# Side-chain swaps at a nanobody's interface with an imine deaminase

The starting design is a 118-residue nanobody that rests against the helices and an adjoining loop of its target, a reactive intermediate/imine deaminase from unclassified Betaproteobacteria.

Target sequence: MIPVDPHTGERLHGTLTSEAHVIFGNLKLLLEAAGSSLDRLVQVHALIYDSIEYDVLNRVYRQYVANGPPARTVWSAQIEAGFKVQLDVIAAA

Starting nanobody: EVQLVESGGGLVQPGGSLRLSCAASDYTFGFDMTGWYRQAPGKGREFVAAIERDGYIDYADSVKGRFTISRDNSKNTVYLQMNSLRAEDTAVYYCAAFDGSPDSFGYWGQGTQVTVSS

All structures and binding effects here are computed predictions, not measurements. Numbering runs sequentially along each chain, with no antibody scheme.

The binder's framework meets the target loop: Arg45 pairs with target Glu10, Tyr37 and Trp108 lean on target Leu12, and Phe47 makes a backbone hydrogen bond with target His13. CDR1 and CDR2 face the region around target His21, Arg59 and Tyr64, while CDR3 lies along the helical stretch from target Val22 to Glu32. Each trial makes one swap in the baseline, the best design so far.

## Trial 1: Phe105Trp

Binder Phe105, in CDR3, nestles among target Asp5, Pro6, Val22, Gly25, Asn26 and Leu29. The binder with Phe105Trp is predicted to underperform the baseline. Tryptophan keeps most of these neighbours but loses Leu29, suggesting that the larger ring fits the hollow less well.

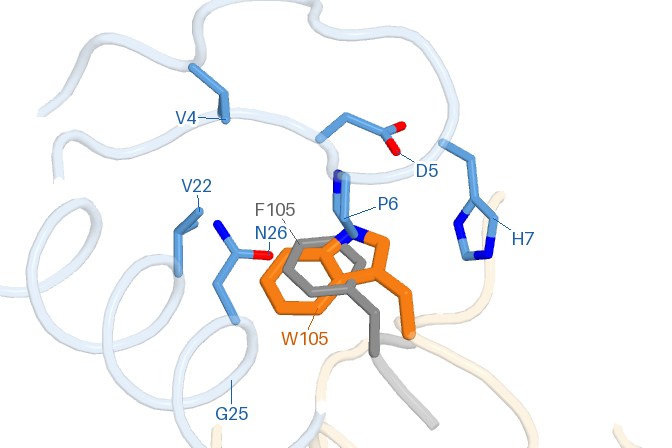
Phe105Trp near target Pro6, Val22 and Asn26, with the old side chain gray, the new one orange and target residues blue. Dashes in these pictures mark polar contacts in a single prediction; the text goes by what most predictions agree on, which may be fewer bonds.

## Trial 2: Phe105His

Phe105His puts a smaller, polar ring where phenylalanine spans target Pro6 to Leu29. Against the baseline, predicted binding is far worse. Histidine touches and hydrogen-bonds to target His7 but gives up all the original contacts. One polar link apparently cannot replace that broad packing.

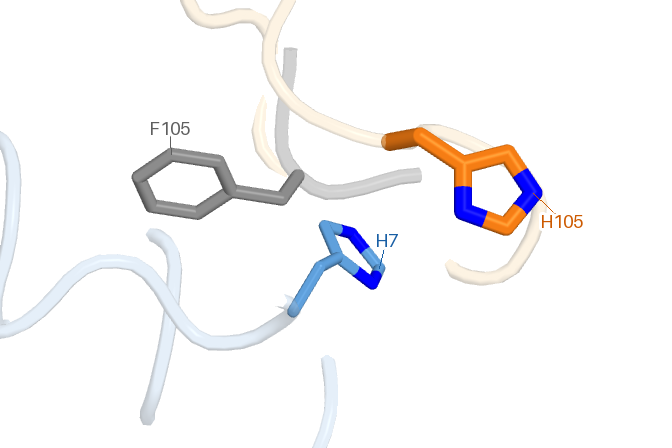
Phe105His beside target His7, with the old binder laid onto the new pose.

## Trial 3: Asp58Gly

Binder Asp58, in CDR2, hydrogen-bonds to target Thr15 and rests against both it and Thr17. Asp58Gly is predicted to reduce affinity sharply. The variant has no reliable placement on the target, so its contacts cannot be read. Losing the hydrogen bond and loosening the backbone are both plausible causes.

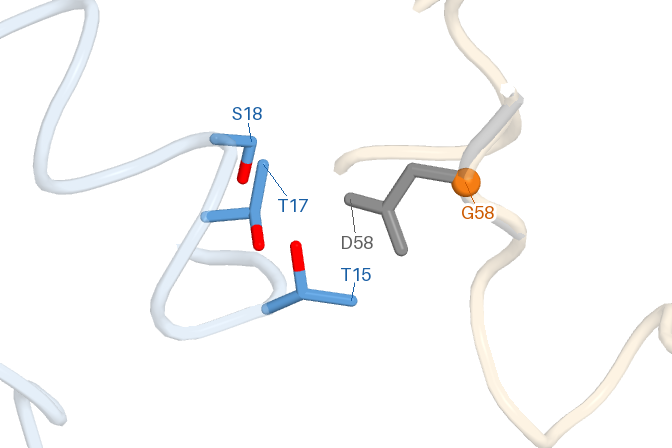
Asp58Gly near target Thr15, Thr17 and Ser18, with the variant laid onto the earlier pose.

## Trial 4: Phe105Met

Phe105Met replaces the ring between target Pro6, Val22 and Leu29 with a flexible hydrophobic chain. The prediction flags a large affinity loss. Methionine retains only target Pro6 and Gly25, so hydrophobicity alone seems insufficient without the ring's shape.

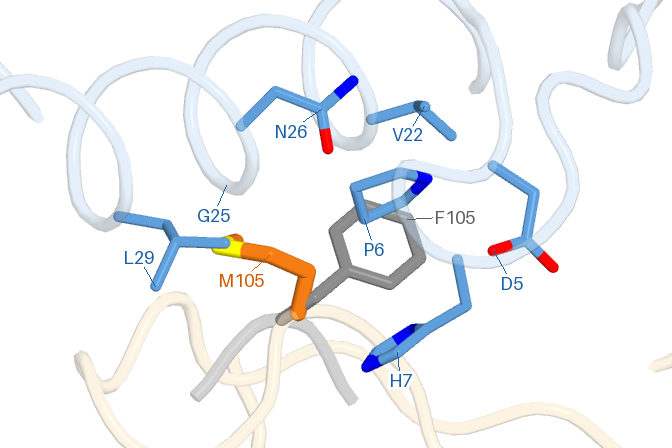
Phe105Met among target Pro6, Val22, Gly25 and Leu29.

## Trial 5: Met33Asn

Binder Met33, in CDR1, lies against target Ser18 and His21. The binder with Met33Asn is expected to bind less well than the baseline. Asparagine only grazes target His21, Gln63 and Tyr64, and binder Asp32 stops leaning on that tyrosine. A short polar side chain probably leaves this patch poorly covered.

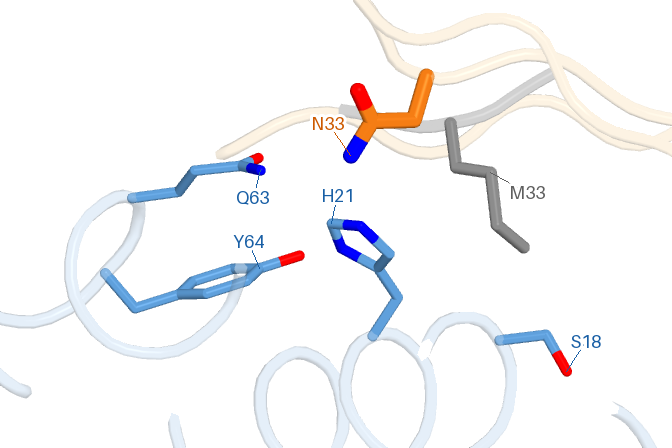
Met33Asn with target Ser18, His21, Gln63 and Tyr64.

## Trial 6: Tyr56Thr

Binder Tyr56, in CDR2, rests on target Arg59. Set against the baseline, Tyr56Thr comes out worse in predicted binding. Threonine hardly reaches the arginine, and the salt bridge from binder Asp32 to target Lys28 also disappears. An aromatic ring offers arginine a broad face that threonine lacks, which may explain the drop.

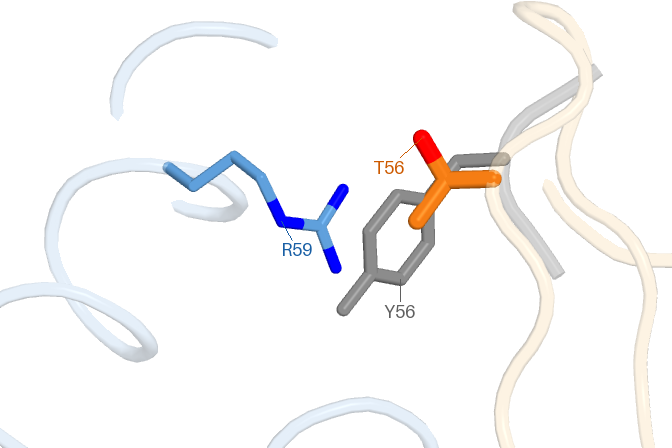
Tyr56Thr beside target Arg59.

## Trial 7: Tyr56Asp

Tyr56Asp exchanges the ring touching target Arg59 for a negative charge. Compared with the baseline, it is predicted to reduce affinity greatly. Aspartate does contact the arginine and forms a salt bridge, while binder Asp32 again loses target Lys28. The new ion pair seems a poor substitute for the ring, perhaps because binder Glu52 already pairs with that arginine and the acids crowd each other.

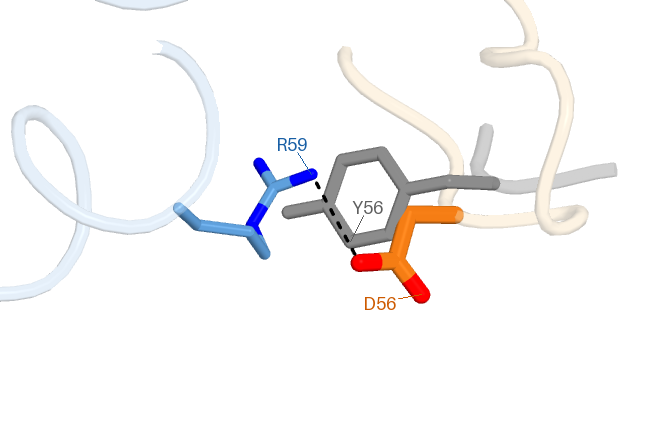
Tyr56Asp beside target Arg59.

## Trial 8: Gly106Leu

Binder Gly106, in CDR3, has no lasting contact with the target. Gly106Leu registers as a predicted affinity gain and becomes the new baseline. Leucine settles against target Asp5, probably filling space that glycine leaves empty. The gain comes even though binder Asp32 loses its salt bridge to target Lys28 and its packing with Tyr64, and binder Arg45 stops pressing on target Glu10. That Lys28 salt bridge is therefore unlikely to explain the position 56 results alone.

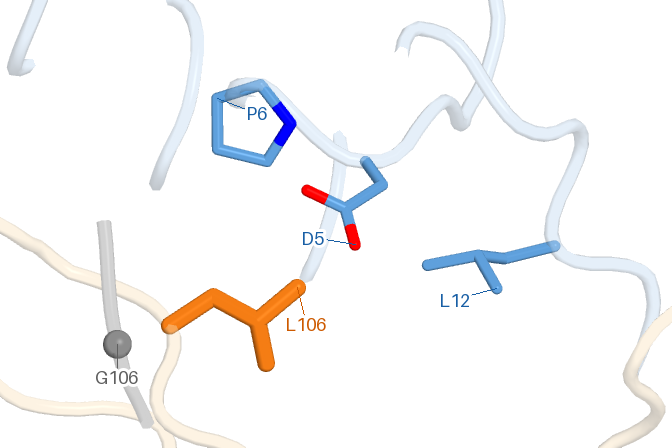
Gly106Leu near target Asp5, Pro6 and Leu12.

## Trial 9: Phe105Leu

In this baseline, binder Phe105 touches target Pro6, Val22, Gly25, Asn26 and Leu29. The binder with Phe105Leu is predicted to fall short of it. Leucine holds only Leu29, while target His21 loses contact with binder Phe98 and gains packing from binder Glu52. Like methionine, leucine appears unable to span the hollow.

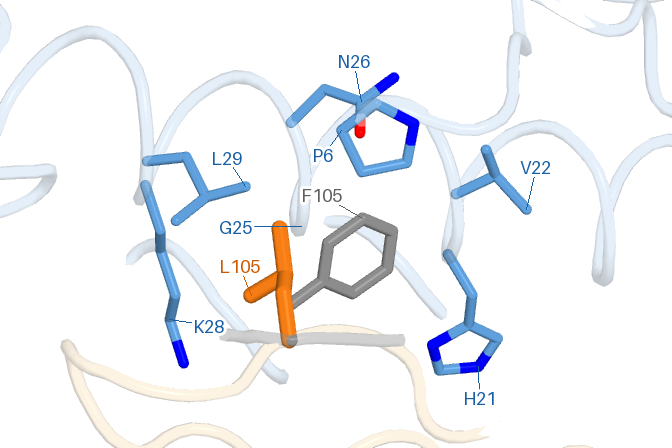
Phe105Leu among target Pro6, Val22, Asn26 and Leu29.

## Trial 10: Met33Phe

Met33Phe offers an aromatic ring in place of the methionine lying on target Ser18 and His21. Predicted binding is about equivalent, and the baseline stays. Phenylalanine touches the same residues. Taken with the asparagine result, this suggests a need for nonpolar bulk with some freedom of shape.

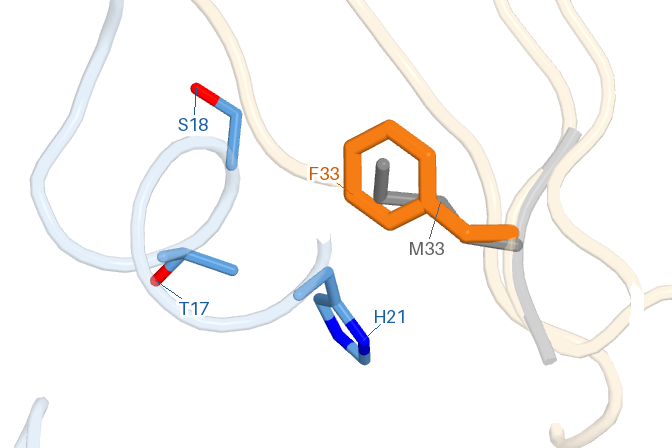
Met33Phe near target Thr17, Ser18 and His21.

## Trial 11: Asp32Ala

Binder Asp32, in CDR1, now only brushes target Tyr64. Asp32Ala is predicted to leave affinity roughly unchanged and is not kept. Alanine makes glancing contact with target His21 and Tyr64. With its salt bridge already gone, the carboxylate seems to contribute little.

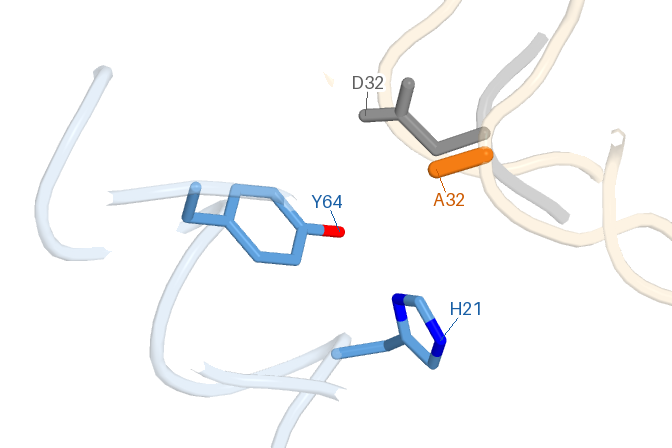
Asp32Ala near target His21 and Tyr64.

## Trial 12: Asp103Trp

Binder Asp103, in CDR3, makes slight contact with target Leu29. The prediction for Asp103Trp points to little change in affinity, so the baseline stands. Tryptophan lies against target Glu32 and Ala33 and makes a backbone hydrogen bond to Glu32, while binder Ser101 and Ser104 gain backbone bonds to target Lys28. However, binder Met33 loses target Ser18 and binder Phe105 loses target Asn26. The gains and losses may cancel.

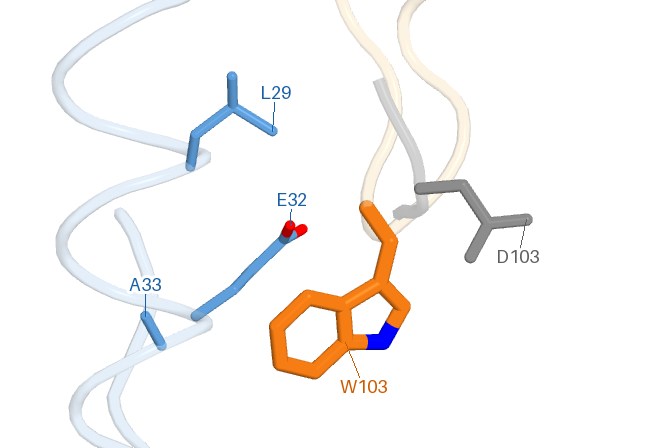
Asp103Trp near target Leu29, Glu32 and Ala33.

## Trial 13: Asp58Thr

Asp58Thr puts a hydroxyl where the binder's carboxylate hydrogen-bonds to target Thr15, alongside Thr17. This binder is expected to underperform the baseline. Threonine still touches Thr15 but loses the bond and the Thr17 contact, and added packing between binder Glu52 and target His21 does not make up for it. Together with glycine, this suggests that aspartate's hydrogen bond matters.

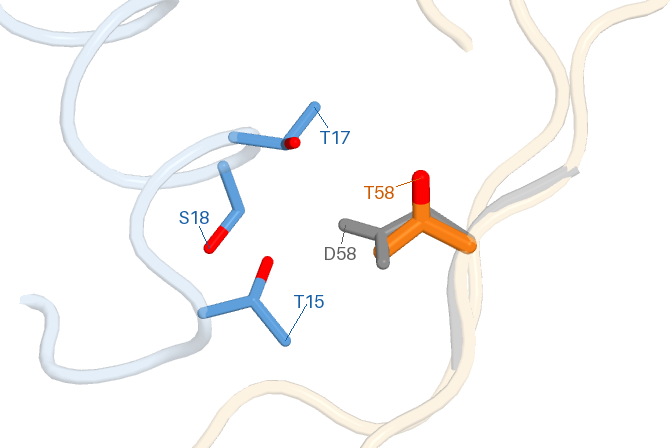
Asp58Thr near target Thr15, Thr17 and Ser18.

## Trial 14: Glu52Thr

Binder Glu52, in CDR2, hydrogen-bonds to target His21 and Gln63 and forms a salt bridge with Arg59. Relative to the baseline, Glu52Thr is computed to bind far worse. Threonine merely rests against His21, though binder Tyr56 picks up target Thr17. It probably lacks both the reach and the charge to sustain the polar network.

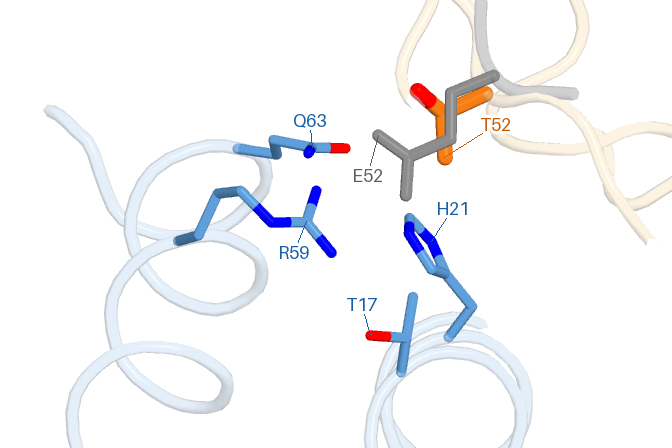
Glu52Thr with target His21, Arg59 and Gln63.

## Trial 15: Pro102Leu

Binder Pro102, in CDR3, skims target Leu29 and Glu32. Pro102Leu is predicted to preserve affinity, more or less, and is not carried forward. Leucine finds no consistent partner, which suggests a peripheral position. Binder Met33 loses target Ser18 and binder Phe105 loses target Val22, without evident cost.

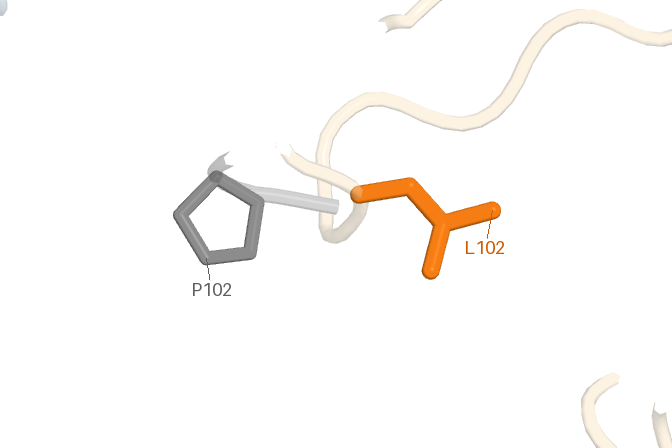
Pro102Leu, with the old binder laid onto the new pose and no target residue close enough to draw.

## Trial 16: Pro102Ala

Pro102Ala trims the same proline, at the edge of target Leu29 and Glu32, to a methyl group. The predicted effect on affinity is about neutral, leaving the baseline in place. Alanine just brushes Leu29. Neither proline's rigidity nor its light contacts appear essential.

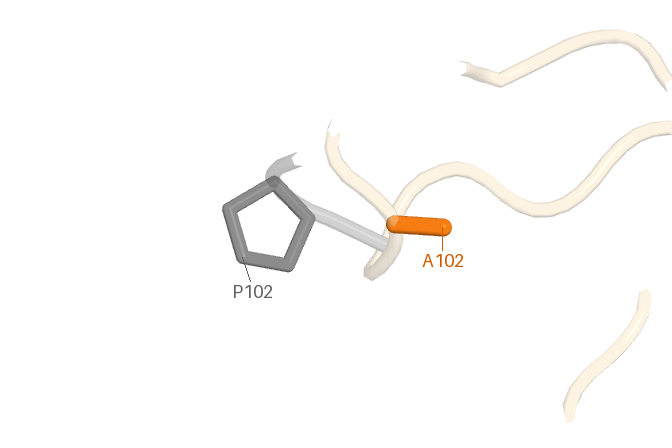
Pro102Ala, with the old binder laid onto the new pose and no target residue near enough to show.

## Trial 17: Asp103Gly

Asp103Gly removes the binder side chain that grazes target Leu29. This binder is predicted to outbind the baseline, and replaces it. Gly103 makes a backbone hydrogen bond to target Glu32, and binder Asp99, Ser101 and Ser104 gain backbone bonds to target Lys28. Removing an acid near Glu32 may let CDR3 settle closer. Tryptophan also removes that charge and gains most of these bonds, but loses packing elsewhere, whereas flexible glycine seems to let the loop adjust without that penalty.

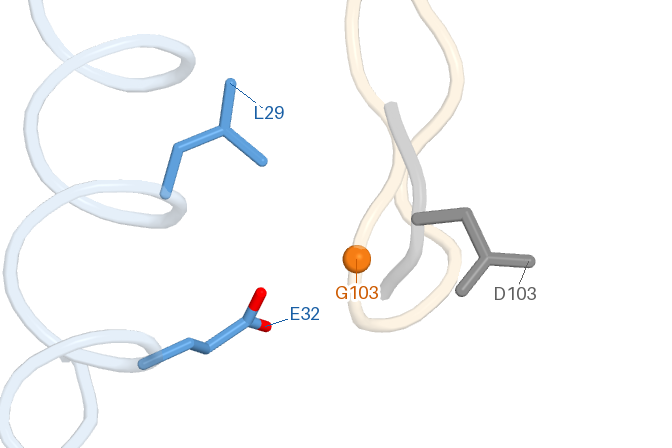
Asp103Gly near target Leu29 and Glu32.

## Asp103Gly/Gly106Leu in the whole complex

The best design overall carries Asp103Gly/Gly106Leu. It is predicted to bind far better than the start, with a moderately confident interface in which binder Leu106 touches both Asp5 and Pro6 of the target.

Final nanobody: EVQLVESGGGLVQPGGSLRLSCAASDYTFGFDMTGWYRQAPGKGREFVAAIERDGYIDYADSVKGRFTISRDNSKNTVYLQMNSLRAEDTAVYYCAAFDGSPGSFLYWGQGTQVTVSS

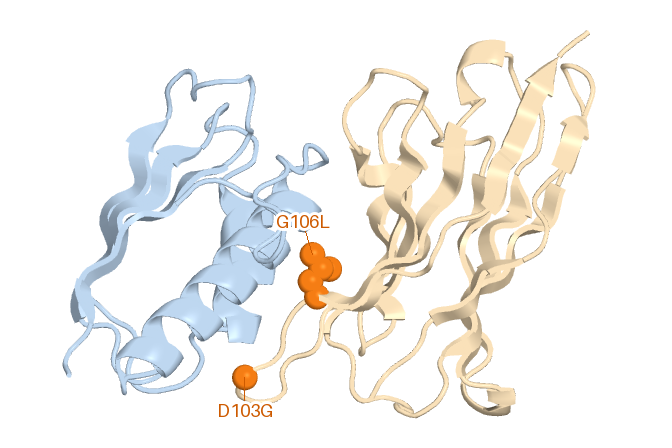
The final complex, with the target pale blue, the binder pale orange and the Asp103Gly/Gly106Leu positions marked by orange spheres.

## What this target wants

In CDR3, the predictions favor phenylalanine at binder position 105, spanning target Pro6, Val22, Gly25, Asn26 and Leu29. Larger, polar and aliphatic replacements all fare worse. They also favor leucine at 106, against target Asp5 and Pro6, and glycine at 103, where the loop's backbone can engage target Lys28 and Glu32.

In CDR2, they favor glutamate at 52 for target His21, Arg59 and Gln63, tyrosine at 56 against target Arg59, and aspartate at 58 for target Thr15. In CDR1, position 33 suits a sizeable nonpolar side chain, either methionine or phenylalanine. Binder positions 32 and 102 tolerate the swaps tried. The contacts from binder Tyr37, Arg45, Phe47, Phe98 and Trp108 persist, but no trial tests those residues.

The predictions argue against shortening the CDR2 acids, putting a small polar residue at 33, or trading a well-seated aromatic ring for a lone hydrogen bond or salt bridge.